The starting design was a nanobody of 118 residues, modelled against Immunity protein 50 from Paenibacillus, with all three CDR loops touching the target.

The target sequence was: MNKYKALISDFDQAKRNFGYLTSFNLSRGTEIEGFQVTLQITLAQSTFDYGEQLSITFTGVKDLEVGQLTGLICWLYLDITDISKDQLEDIRFKVVEYENDIFSLYCSQIAFEIIGQELM

The starting nanobody was: EVQLVESGGGLVQPGGSLTLSCAASGFTISYAIMAWYRQAPGKKRELVAAILPLDDTYYMDSVKGRFTISRDNAKNSVYLQMNSLRAEDTAVYYCARFLALNGNIYSWGQGTLVTVSS

A model of the two together, with the target as the first chain:
């Protein structure tokens, strides 16, 4: 399995239990990163008990389109497509939130991990 | 609980080589952003190298071509191979875990000392 397909498969598995958007952080990197745009988001399992959350970081972001972020909380459904063969630049992935059109983007890298919180 | 444990530091002569290791526990590094920072006496902490998923790497200019960051997902470990060491490489080296490269360090270790002197 090539590494892009493996990443998408592992992402889909990790994402299955996480969907409620709890943070949306857009930033521009420094000169070291070539001023690349980064979107970092977190997704919760429920709307009242965050517990563990999935942290997702999209790096080298281009053509970010953002829908209504301040509307009703909703479960995000993300489709990640490997487009590395179709691009001359370092763009490797197309990412679309397809149920509520919360955002779409192209990016070069996807990092993700489950982070833990214990709160009352 | 997340832990990062650095090792492999020591005293080395200029031109020499060292390999630093970082053993991670409490999370899986495979799709995380991992990095090495260093801090020399009297200096600000600086990013040395970072490794992203799918093995894209970033290096500070002064170490490009001399240092190599790598990882072994099966051992849940990150490495920094340091070659052609110089006196200015003397520092405490820290392994770090980021959510994003913009300085959001999620966790880091206690560090390992590298001293380069004749």
């Amino acid at each position: 399995m090539n590494k892009y397909k493996a990443l998408i498969s592992d992402f889909d598995q990790a994402k299955r239990n996480f969907g409620y958007l709890t943070s949306f952080n857009l930033s521009r990197g420094t000169e070291i990163e070539g001023f690349q745009v980064t979107l970092q988001i977190t997704l919760a399992q429920s709307t009242f008990d965050y517990g563990e959350q999935l942290s997702i970081t999209f790096t080298g972001v281009k053509d970010l389109e953002v829908g209504q972020l301040t509307g009703l909380i909703c479960w995000l459904y993300l489709d990640i497509t490997d487009i590395s063969k179709d691009q001359l630049e370092d763009i490797r992935f197309k990412v679309v939130e397809y149920e509520n059109d919360i955002f779409s983007l192209y990016c070069s890298q996807i990092a993700f991990e489950i982070i833990g919180q214990e709160l009352m | 609980e997340v832990q990062l444990v650095e090792s492999g530091g020591g005293l080395v002569q200029p031109g020499g080589s060292l390999t630093l290791s970082c053993a991670a526990s409490g999370f899986t590094i495979s799709y995380a952003i991992m990095a090495w920072y260093r801090q020399a006496p009297g200096k600000k902490r600086e990013l040395v190298a970072a490794i992203l998923p799918l093995d894209d790497t970033y290096y500070m200019d002064s170490v490009k071509g001399r240092f190599t960051i790598s990882r072994d997902n099966a051992k849940n470990s990150v490495y920094l191979q340091m070659n052609s060491l110089r006196a200015e490489d003397t520092a405490v080296y820290y392994c770090a875990r980021f959510l994003a490269l913009n300085g959001n360090i999620y966790s880091w270790g206690q560090g390992t000392l590298v001293t380069v002197s004749s």

Numbering runs sequentially along each chain, without an antibody scheme. The binder's CDR1 and CDR2 lay against the target's N-terminal helix and the strand from Q109 to F112, while CDR3 reached target S27, E33, T57, E113 and I115. All structures and binding effects here were computed, and would need experiments to confirm them. Each variant was compared with the best design so far, the parent sequence.

The first variant, I33→K in CDR1, was predicted to bind worse. The isoleucine had rested against target A111, and with lysine the binder could not be placed reliably. A long, charged side chain probably suited that small nonpolar spot poorly.

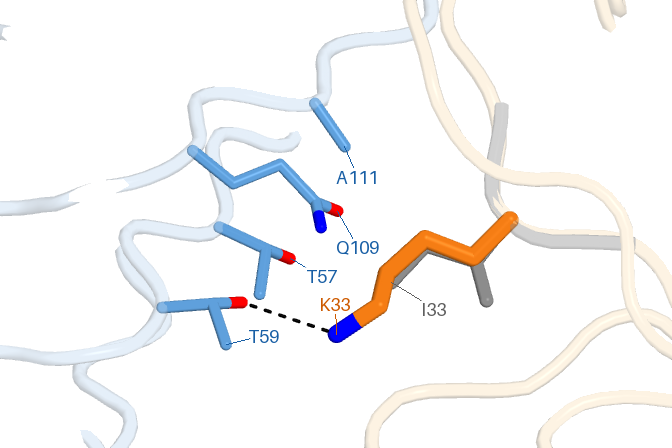
The I33→K edit, with the old side chain gray, the new one orange, and target T57, T59, Q109 and A111 blue. Dashes in these pictures mark polar contacts in a single prediction; the text goes by what most predictions agree on, which may be fewer bonds.

R97→Y, in CDR3, scored below the parent sequence. The arginine had formed a salt bridge with target E113, which a neutral tyrosine could not reproduce. No dependable complex emerged, but the missing charge pair was a likely cause.

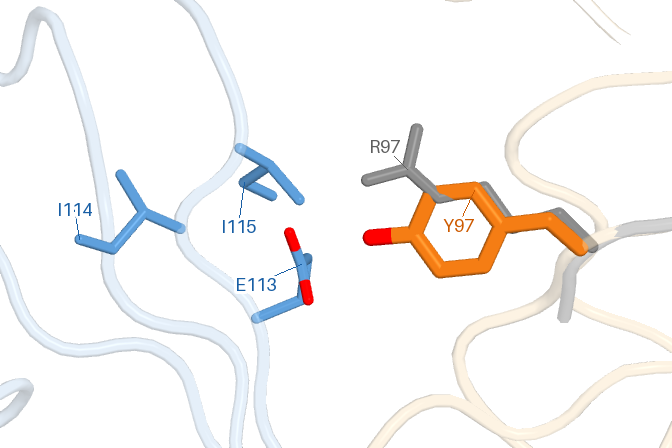
R97→Y beside target E113, I114 and I115.

With Y31→F in CDR1, predicted affinity decreased sharply. The tyrosine had nestled against target L7, D10 and F112, with a hydrogen bond to D10 and a backbone pairing with F112. Phenylalanine lacked only the hydroxyl, yet left the binding mode uncertain, suggesting that this polar tip helped anchor the loop.

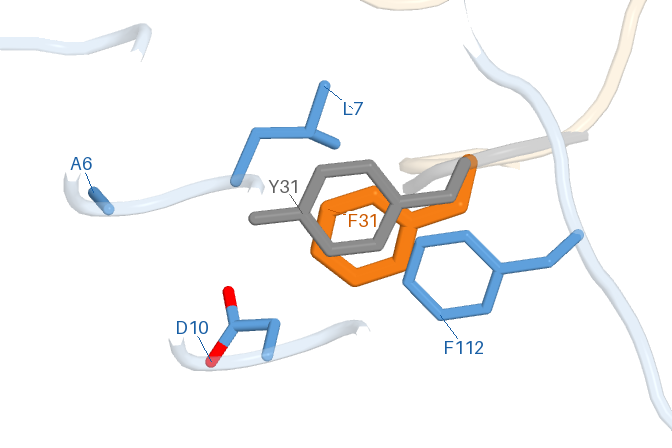
Y31→F among target A6, L7, D10 and F112.

Next came Y58→K in CDR2 together with L101→F in CDR3, and the modelled interface improved. Position 58 traded a hydrogen bond to target Q36 for packing against target I32, while the new phenylalanine lay on target E33 as the leucine had. Binder L52 also gained contact with target T59. Neither edit could be credited alone, and both entered the parent sequence.

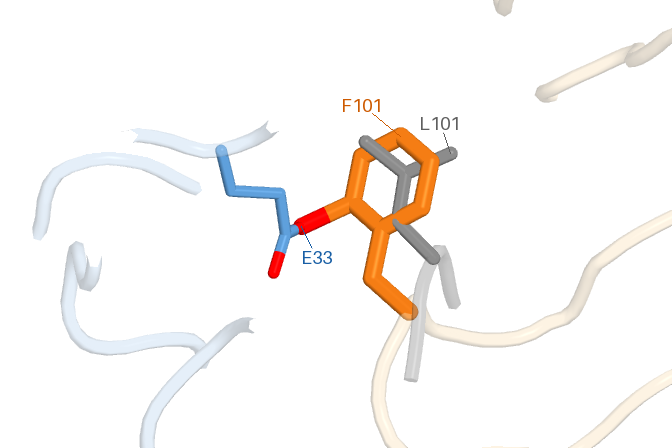
L101→F next to target E33.

K58→L left predicted binding about unchanged. The lysine had touched target I32, whereas the leucine touched target E33, and binder F101 picked up target Q36. The position apparently did not need a charge, though the parent sequence kept its lysine.

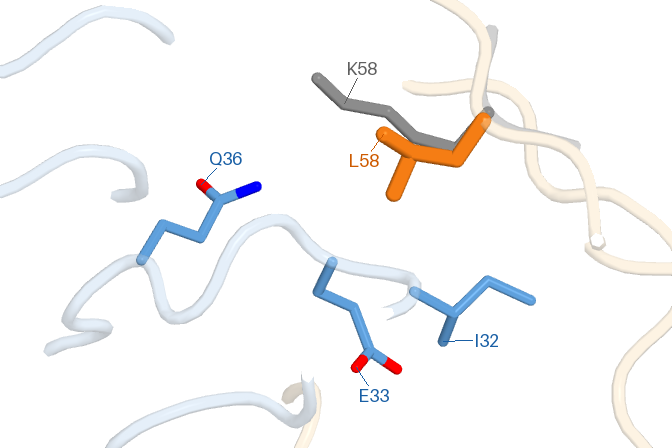
K58→L with target I32, E33 and Q36.

Combining K58→L with L99→T in CDR3 was computed to be unfavorable. Binder L58 again met target E33, and T99 kept the backbone hydrogen bond to target T57 while leaning on target Q40. Binder Y106 gained contacts with target S55 and E113, but L47 and P53 lost their packing against target I32 and Q109, respectively. Since K58→L alone had been neutral, the shorter, more polar threonine was the likelier cause.

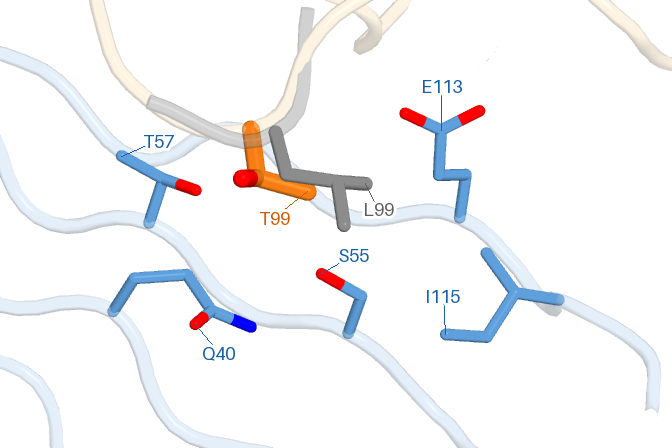
L99→T near target Q40, S55, T57, E113 and I115.

The CDR2 variant L52→P was predicted to bind worse. Leucine had touched target T59 and Q109, and proline reached only Q109. Binder P53 lost its hydrogen bond and packing with that glutamine, and binder D56 lost its salt bridge to target R92. Proline's constrained backbone may have distorted the loop.

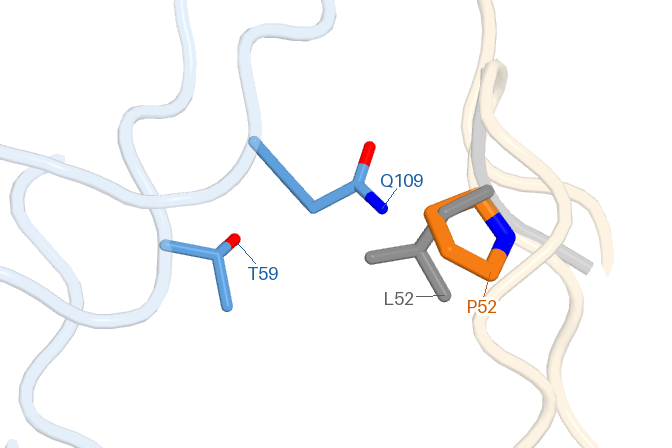
L52→P with target T59 and Q109.

Y31→V scored far below the parent sequence. Valine offered neither the ring that had covered target L7 and F112 nor a hydroxyl for target D10, which plausibly explained why the binder found no convincing placement.

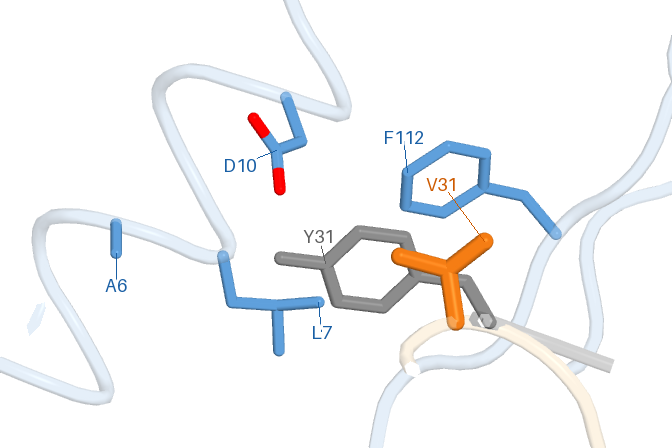
Y31→V beside target A6, L7, D10 and F112.

With L54→E in CDR2, the modelled interface deteriorated severely. The leucine had sat against K3, Y4 and L7 of the target helix, and the glutamate variant gave no trustworthy arrangement. Despite its lysine, this patch seemed to act as a greasy surface, where burying a carboxylate would be costly.

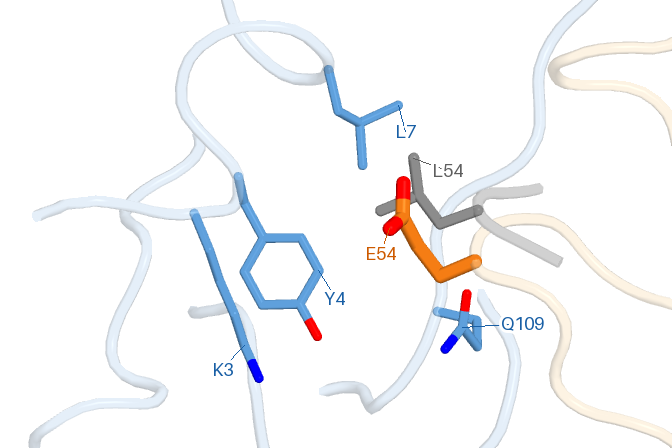
L54→E with target K3, Y4, L7 and Q109.

A variant carrying P53→I in CDR2 and N104→Y in CDR3 was predicted to bind far worse. The proline had fitted against target Q109 and A111, with a backbone hydrogen bond to Q109, while the asparagine had only grazed target Q40. The proline's closer involvement made its loss the more natural suspect, but the new complex was too uncertain to read and the edits were not separated.

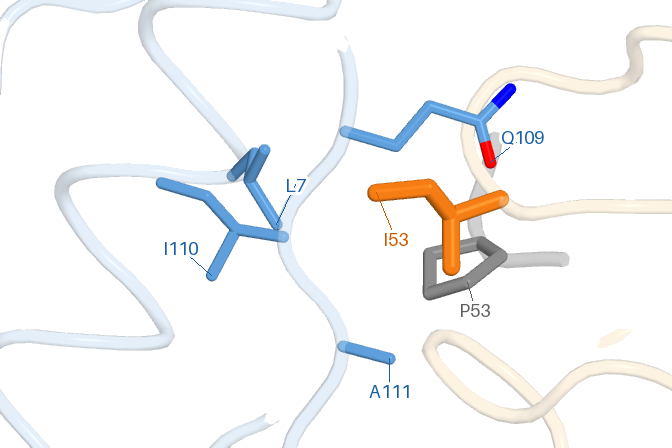
P53→I among target L7, Q109, I110 and A111.

L54→D was computed to be strongly unfavorable. As with glutamate, the leucine's packing against target K3, Y4 and L7 gave way to an unresolved binding mode. Acids of different length fared alike, which pointed to charge and lost nonpolar surface more than to reach.

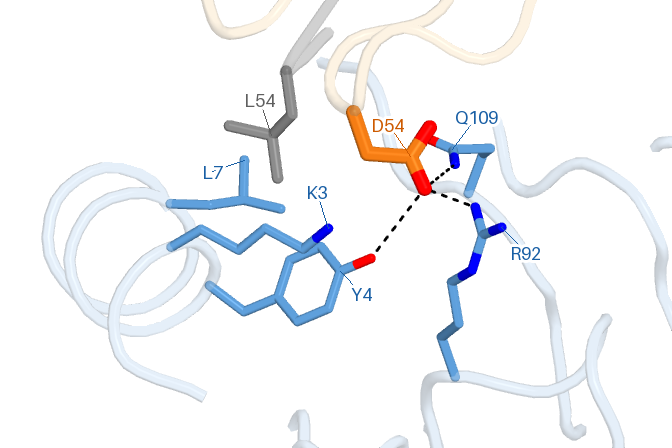
L54→D with target K3, Y4, L7, R92 and Q109.

Predicted affinity decreased with Y31→T, though less than with phenylalanine or valine. Threonine retained the packing and backbone pairing with target F112 and added a hydrogen bond to that backbone, but let go of target L7 and D10. Its hydroxyl may have partly compensated by gripping the strand, whereas tyrosine had spanned both strand and helix.

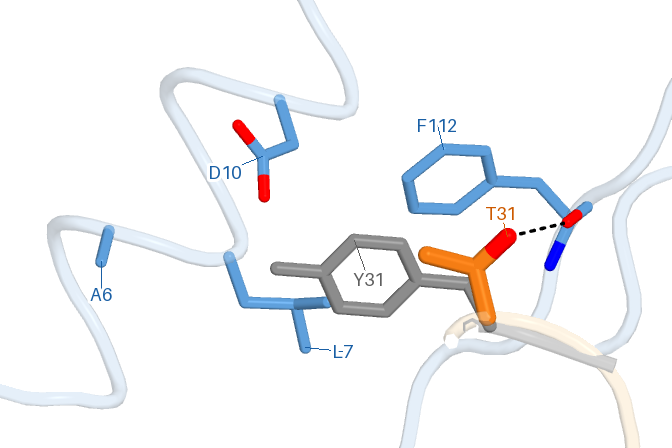
Y31→T near target A6, L7, D10 and F112.

N102→P, in CDR3, was predicted to bind better and joined the parent sequence. The asparagine had touched target S27, while the proline made no lasting contact. The binder shifted, bringing its L47, A50 and P53 against target E31, I32 and I110, respectively, as its I33 left target T57 and its L52 left target T59 and Q109. Proline may have stiffened the loop in a useful shape, but its own contacts did not explain the gain.

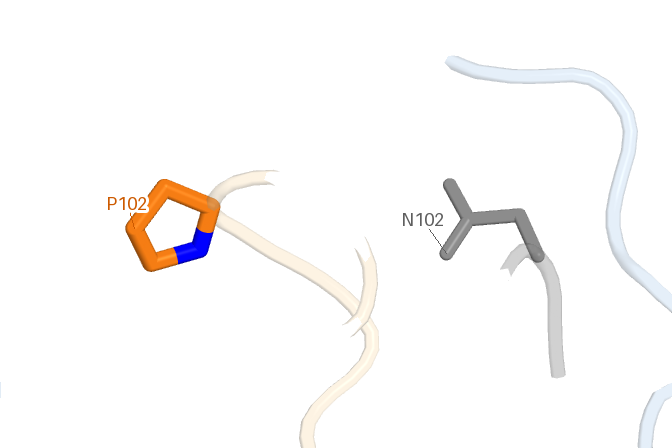
N102→P, with the old binder laid onto the new pose and no target residue close enough to draw.

D56→E, in CDR2, scored below this new parent sequence. Glutamate preserved the salt bridge to target R92 and the hydrogen bond to target Q109, but no longer packed against that glutamine. Farther off, binder L99 lost target E113 and binder F101 lost target Q40, although L52 and K58 gained target I32. With the charge unchanged, the extra methylene probably disturbed the fit.

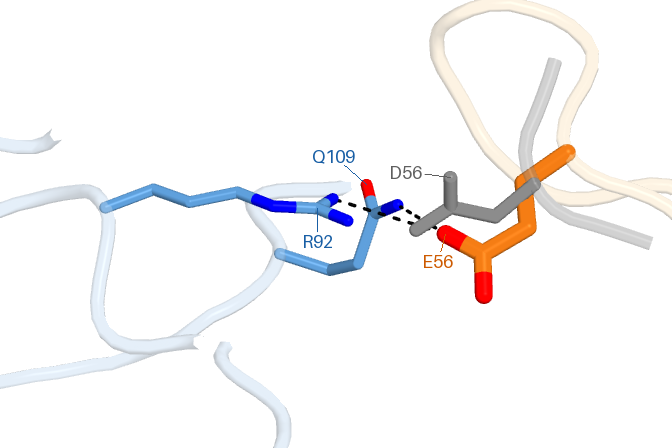
D56→E with target R92 and Q109.

The CDR3 edit F98→I was computed to be favorable and was carried forward. Phenylalanine had lain on target I32 and E33, whereas isoleucine merely brushed target E113. The binder shifted again, giving up the contacts gained in the previous shift, while its I33 recovered target T57 and its L52 recovered target T59 and Q109. Removing the bulky ring perhaps let it settle against those strands.

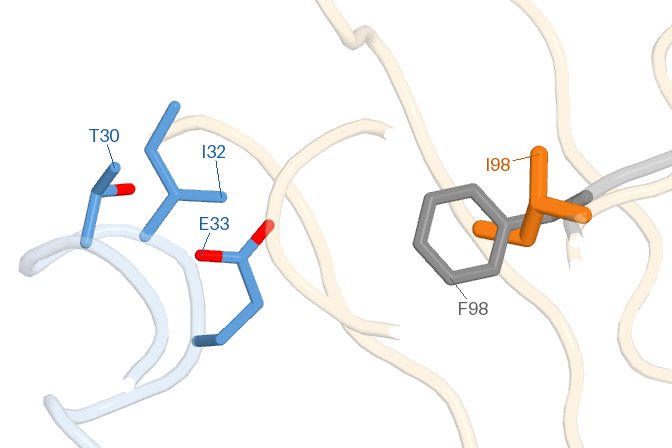
F98→I with target T30, I32 and E33.

With L99→N, predicted affinity decreased. Asparagine held on to target Q40 and the backbone hydrogen bond to target T57, but lost the leucine's contact with target E113. Binder R97 also lost its packing against E113 and its bond to the target I114 backbone, and binder F101 lost its backbone bond to target S27. As the threonine variant had suggested, nonpolar bulk here appeared to support the surrounding interface.

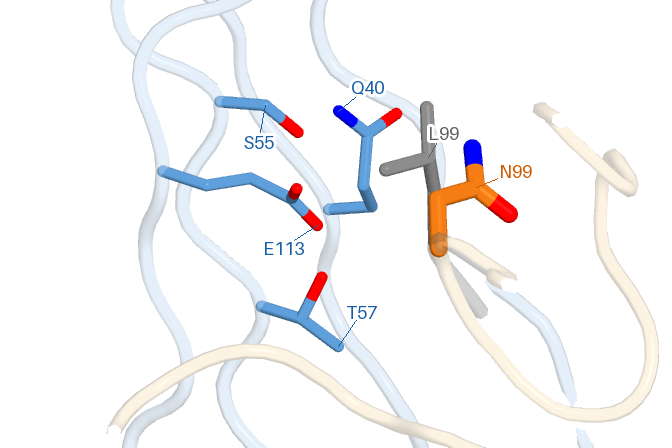
L99→N near target Q40, S55, T57 and E113.

The best design overall carried Y58→K, F98→I, L101→F and N102→P. It was predicted to bind far better than the start, with moderate confidence in its modelled interface.

Its sequence was: EVQLVESGGGLVQPGGSLTLSCAASGFTISYAIMAWYRQAPGKKRELVAAILPLDDTKYMDSVKGRFTISRDNAKNSVYLQMNSLRAEDTAVYYCARILAFPGNIYSWGQGTLVTVSS

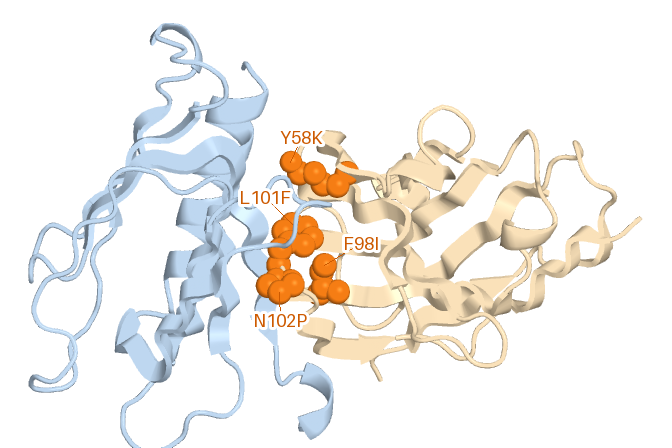
The whole final complex, with the target pale blue, the binder pale orange and side chains that differ from the start as orange spheres.

Taken together, the predictions favored a binder that held both the target's N-terminal helix and its strand from Q109 to I115. At the helix, that meant tyrosine at binder position 31, supplying both ring and hydroxyl, and a nonpolar leucine at 54. Along the strands, it meant the binder's nonpolar I33, L52 and L99, and probably P53, flanked by charge pairs: a short aspartate at 56 for target R92 and an arginine at 97 for target E113.

In CDR3, the predictions preferred isoleucine at 98 and proline at 102, apparently for shape more than direct contact. Phenylalanine at 101 was supported only as part of a pair, and position 58 accepted lysine or leucine. They disfavored charges on the nonpolar patches at binder positions 33 and 54, polar side chains at 99, proline at 52, a longer acid at 56, and every replacement tried for Y31.